# Substitutions in a minibinder against a Cu(+) exporting ATPase

The target is a Cu(+) exporting ATPase.

Target sequence: MTKIIMKLDTLTCPSCMTKIEGALNKMDGVKGVKVLFNASKIKAEVEPEIKGEALKQTVENLGYTVKDLKTKVSES

Starting binder sequence: SEEAALEEELVRMAARLLRRRAGRRVSRRLRRVLRRIVRKFMRIMRRAGPHSRRETRMFVRRSMLEIIEMAFERLGEGPSDAELEREMARIALN

All structures and outcomes here are computed predictions, and none has been confirmed by experiment.

## M88L

Binder M88, on helix 4, has no lasting contact with the target. If the binder carried M88L, would its predicted binding get stronger?

No, it would stay about the same. Leucine finds no steady partner either, which probably explains the indifference. The starting design remains the current lead.

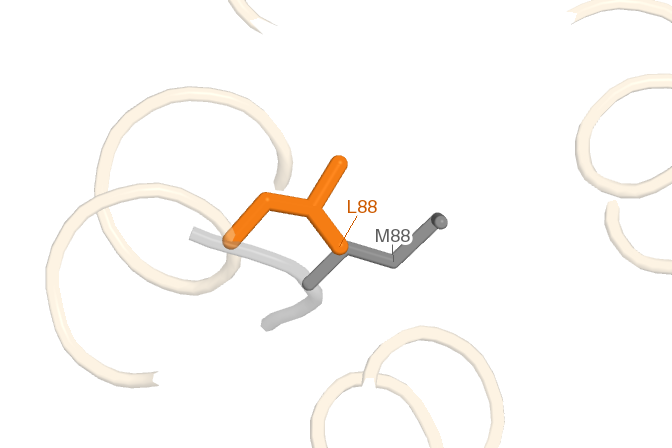
M88L, with the old side chain gray and the new one orange; target residues, blue in close-ups, are too distant to appear here. Throughout, dashed lines are the polar contacts of just the one model drawn; the text goes by what most predictions agree on, which may be fewer bonds.

## F59W + M70W

On binder helix 3, F59 rests against target P14, M17 and F37, and M70 against target A39. Is there any predicted binding penalty from F59W + M70W?

Yes, a penalty, and the binder can no longer be placed reliably on the target. Tryptophan may be too bulky at one or both positions, but this design cannot tell them apart.

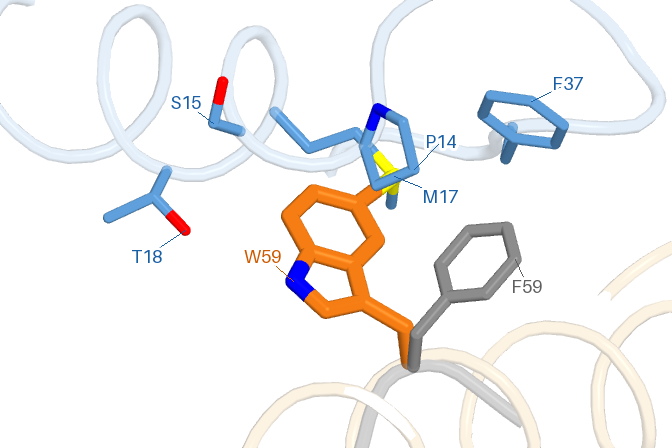
F59W beside target P14, S15, M17, T18 and F37.

## R62I

Binder R62, on helix 3, lies against target M17 and forms a salt bridge with target E21. Up, down or flat: where does predicted binding go after R62I?

Down. No dependable bound arrangement emerges. Isoleucine is short and uncharged, so the loss of arginine's reach and its pairing with E21 is a likely cause.

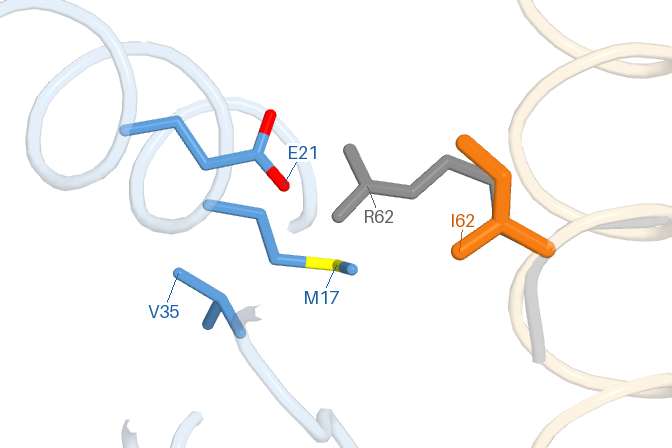
R62I with target M17, E21 and V35.

## M58Y

Binder M58 sits on helix 3 without consistently touching the target. Is the M58Y design a predicted improvement over the current lead?

No, it is on par. The larger tyrosine ring also makes no steady contact, so it seems to add nothing here, and the lead is unchanged.

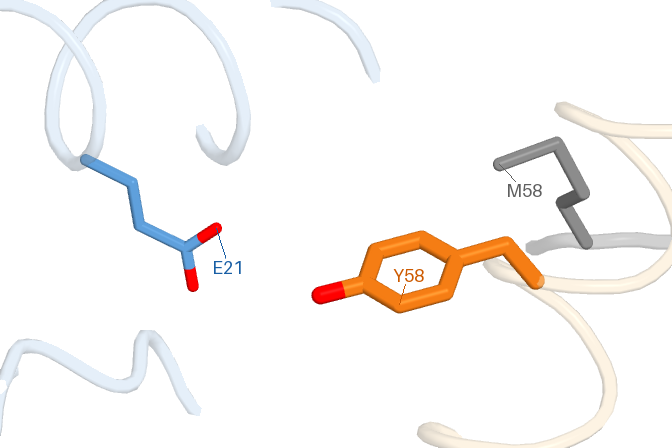
M58Y near target E21.

## S63V

Binder S63, on helix 3, hydrogen-bonds through its backbone to target N38. With S63V, is modelled binding tightened or loosened?

Tightened, by the look of it. V63 keeps the backbone bond and also packs against target F37. Elsewhere, binder F41 gains contact with target F37, and binder I91 with target N38. A small nonpolar side chain probably suits the neighbouring aromatic ring better than a hydroxyl does. S63V is carried forward in the current lead.

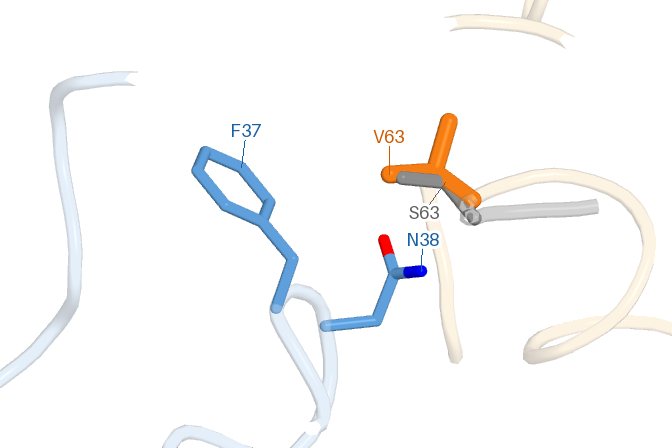
S63V beside target F37 and N38.

## E66V

Binder E66, on helix 3, touches target L36, F37 and N38. It hydrogen-bonds to the backbone of target F37, N38 and A39, with a further bond to N38. Would predicted binding get stronger if the binder carried E66V?

No, it would weaken sharply, and the binder's position becomes uncertain. A carboxylate can accept hydrogen bonds from a run of backbone NH groups. Valine's side chain cannot, so the binder probably loses an anchor.

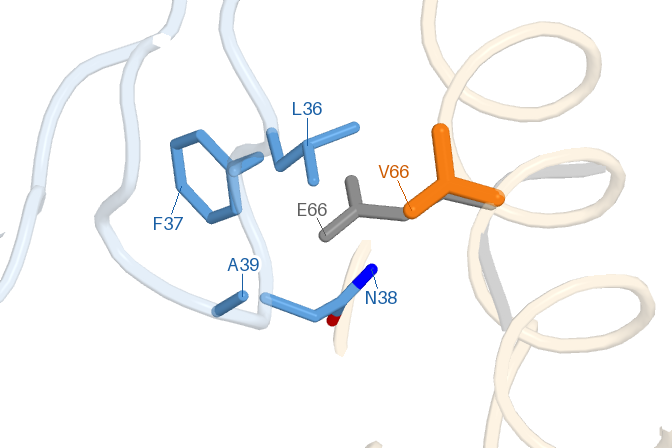
E66V laid onto the earlier design's pose, with target L36, F37, N38 and A39.

## F59Y + V63T

Binder F59 covers target P14, M17 and F37, while binder V63 meets F37 and bonds through its backbone to target N38. Does F59Y + V63T carry any binding penalty?

Yes, a penalty is predicted, with no trustworthy placement of the binder. Each substitution brings a hydroxyl to a largely nonpolar patch, where burying it may be costly. Either or both could be responsible.

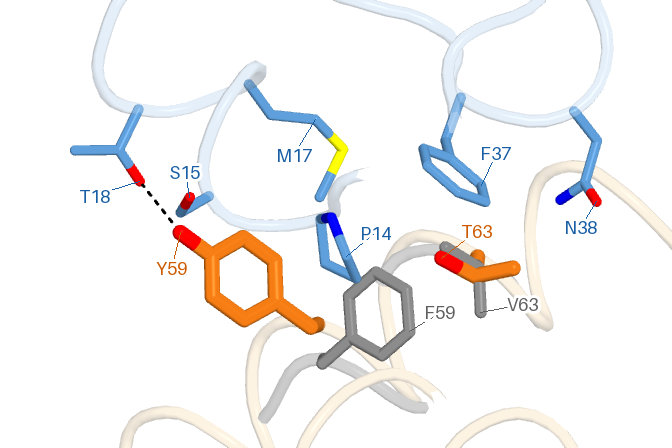
F59Y + V63T among target P14, S15, M17, T18, F37 and N38.

## F59V

F59V changes only the binder ring that lies against target P14, M17 and F37. Is predicted binding up, down or flat afterwards?

Down, and the modelled complex is too uncertain to read contacts from. Valine is nonpolar but much smaller, which suggests that this patch needs size and shape as well as hydrophobicity.

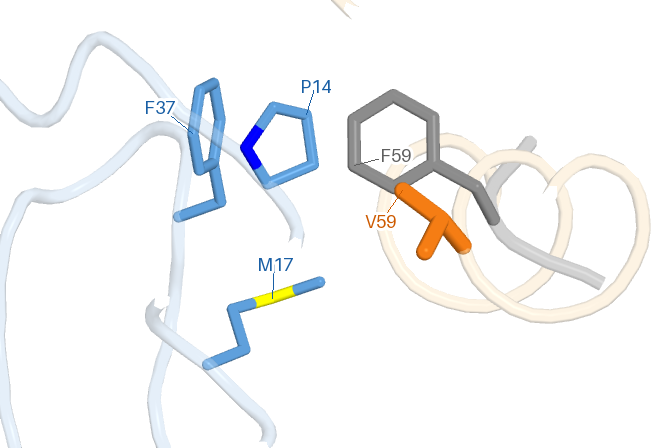
F59V with target P14, M17 and F37.

## M70V

Binder M70 leans on target A39. Does M70V improve on the current lead in predicted binding?

No, the two are about level. The shorter valine has no steady hold on the target, so the contact with A39 appears to be worth little. The lead keeps methionine.

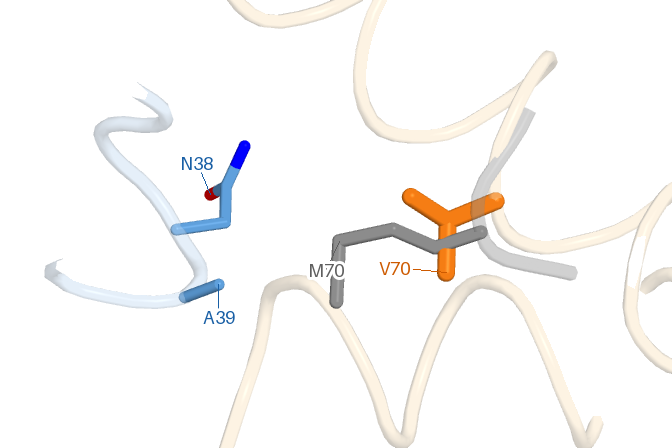
M70V near target N38 and A39.

## I44W + A48Y

On binder helix 2, I44 touches target P14 and F37, and A48 also touches P14. Does I44W + A48Y tighten or loosen binding?

It loosens it, going by the prediction, which settles on no convincing complex. Two large rings may crowd the surface around target P14, though neither substitution can be blamed individually.

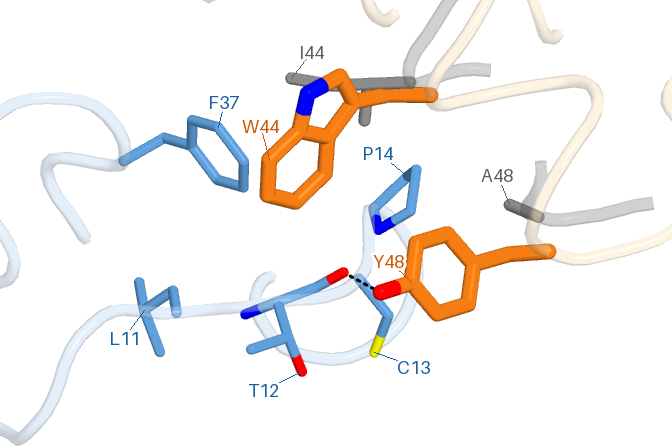
I44W + A48Y with target L11, T12, C13, P14 and F37.

## V63K + E66N

Binder V63 sits against target F37, and binder E66 holds the target backbone from F37 to A39. If the binder carried V63K + E66N, would it be expected to bind more strongly?

No, far more weakly, and no reliable binding mode is found. Lysine puts a charge beside an aromatic ring, while asparagine is shorter than glutamate and neutral. Both could plausibly hurt, and their shares are unknown.

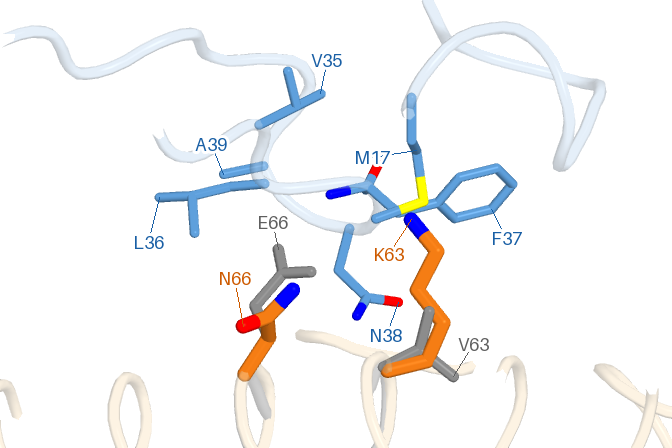
V63K + E66N laid onto the earlier design's pose, with target M17, V35, L36, F37, N38 and A39.

## E66I

Besides its hydrogen bonds, binder E66 packs against target L36, F37 and N38. Any cost to predicted binding from E66I?

Yes, a large one, and the binder's placement is again unresolved. Isoleucine offers more nonpolar surface than valine, but that apparently cannot replace bonds to the target backbone.

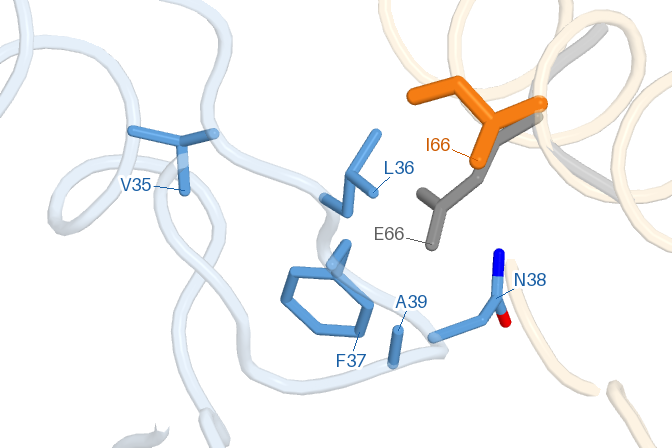
E66I laid onto the earlier design's pose, with target V35, L36, F37, N38 and A39.

## I44V

Binder I44 spans target P14 and F37. Up, down or flat: how does computed binding respond to I44V?

Flat. Valine, one carbon smaller, still reaches P14 but loses F37. That contact may be dispensable because binder F41, F59 and V63 also meet the ring in the lead, which retains I44.

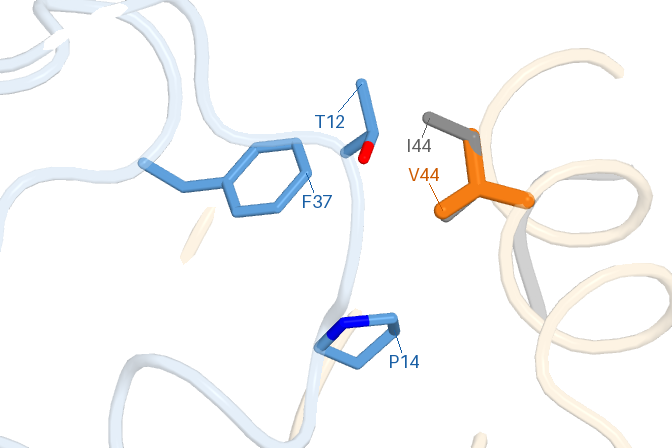
I44V beside target T12, P14 and F37.

## I91L

Binder I91, on helix 4, rests against target N38. Is the I91L design an improvement over the current lead?

Yes, a large predicted improvement. L91 makes a backbone hydrogen bond to target N38, and binder F41 picks up contact with N38 too. Binder E66 gives up its packing with target F37 and its additional bond to N38, but keeps its bonds to the target backbone.

Leucine branches farther from the main chain than isoleucine, which may let the end of helix 4 settle into a better position for bonding. I91L joins S63V in the current lead.

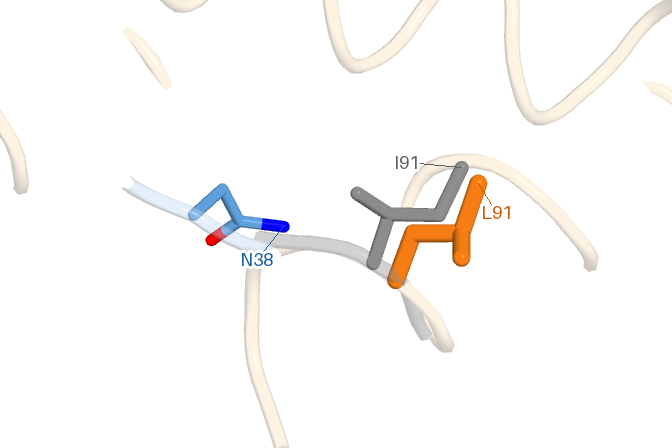
I91L beside target N38.

## E66Q

Binder E66 now touches target L36 and N38 and bonds to the backbone of target F37, N38 and A39. With E66Q, is predicted binding tighter or looser?

Much looser, it appears. Q66 still touches L36, but its bonds go to the backbone of target V35 and F37. Binder V63 gains contact with target M17. Meanwhile, binder R62 loses a bond to the target V35 backbone, binder M70 leaves target A39, and binder L91 loses its bond to target N38.

Glutamine is close to glutamate in size, but it is neutral and replaces an acceptor oxygen with a donor group. The site therefore seems to need the carboxylate itself.

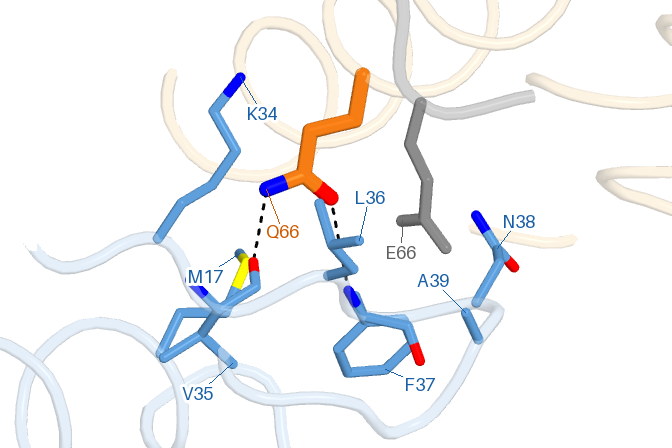
E66Q with target M17, K34, V35, L36, F37, N38 and A39.

## M58Y + L91M

Binder M58 has no regular partner on the target, and binder L91 bonds through its backbone to target N38. Would M58Y + L91M make predicted binding stronger?

Yes, it would. Y58 only grazes target E21 and M91 keeps the same backbone bond, so the contacts do not explain the gain. M58Y alone is neutral in the starting design, but neither substitution is isolated in this background. Both are carried forward in the current lead.

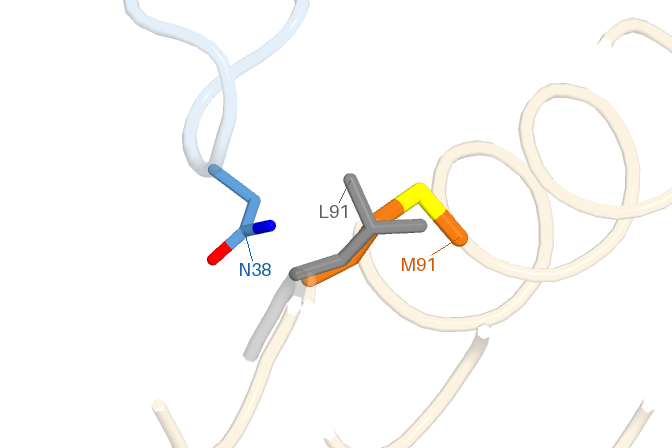
L91M beside target N38.

## A48M + R62L

Binder A48 touches target P14. Binder R62 lies against target M17, pairs with target E21 and bonds to the target V35 backbone. Is any binding penalty expected from A48M + R62L?

Yes, a heavy one. M48 reaches target C13 as well as P14, while L62 keeps only the contact with M17. Losing arginine's polar interactions is a plausible cause, consistent with R62I, although A48M may contribute.

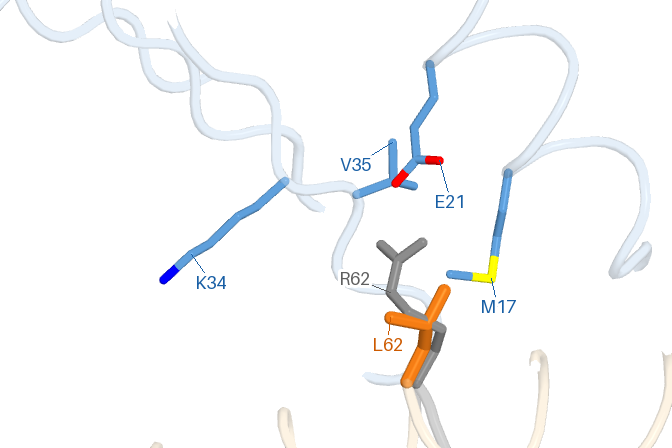
R62L with target M17, E21, K34 and V35.

## F59L + E66S

Binder F59 fits against target P14, M17 and F37, and binder E66 bonds to the target backbone from F37 to A39. Is predicted binding up, down or flat after F59L + E66S?

Far down, with no credible bound arrangement. Leucine lacks the broad ring, and serine lacks glutamate's reach and charge. The drop resembles those of the other E66 substitutions, but it cannot be divided between the two changes.

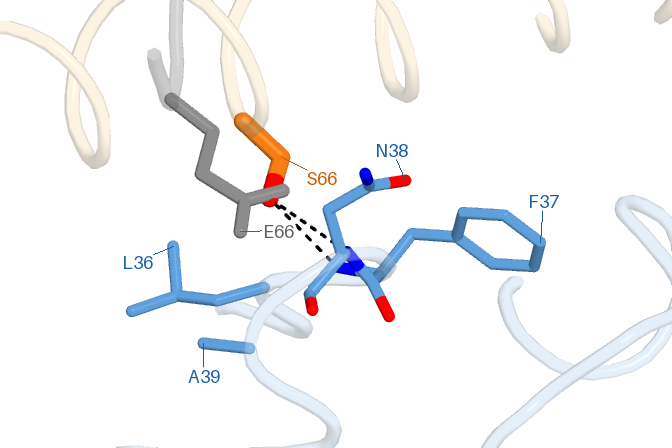
E66S with target L36, F37, N38 and A39.

## The final design: M58Y + S63V + I91M

The best design overall carries M58Y + S63V + I91M, with position 91 reached by way of leucine. It is predicted to bind far better than the starting design, and its interface is modelled with confidence.

Final binder sequence: SEEAALEEELVRMAARLLRRRAGRRVSRRLRRVLRRIVRKFMRIMRRAGPHSRRETRYFVRRVMLEIIEMAFERLGEGPSDAELEREMARMALN

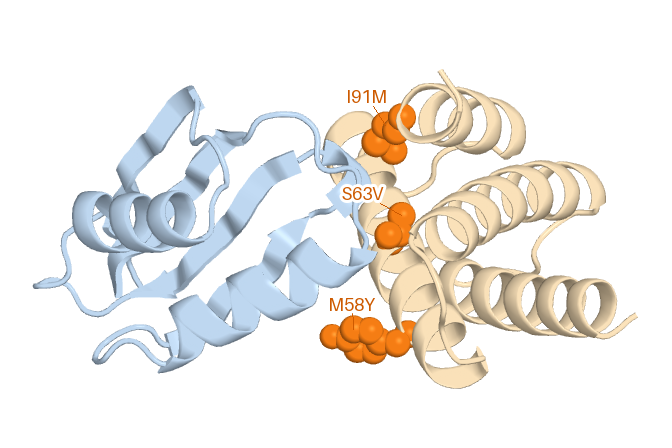
The whole final complex, with the target pale blue, the binder pale orange and the side chains that differ from the start as orange spheres.

## What this target wants from a binder

Above all, the predictions favor glutamate at binder position 66, bonded to the backbone of target F37, N38 and A39. Every design that replaces it fares far worse, even with glutamine. They also favor arginine at 62, which combines packing against target M17 with polar bonds to target E21 and V35.

The nonpolar patch of target P14, M17 and F37 is best served by phenylalanine at binder position 59 and valine at 63, with binder F41, I44, M45 and A48 alongside. At binder position 91, leucine or methionine accompanies a backbone bond to target N38. Binder positions 58 and 88 appear tolerant, and 44 and 70 each accept valine.

The predictions argue against removing the charges at binder positions 62 and 66 or shrinking F59. On the less direct evidence of paired substitutions, they also discourage bulkier rings at 44, 48, 59 and 70, and added polar or charged groups at 59 and 63.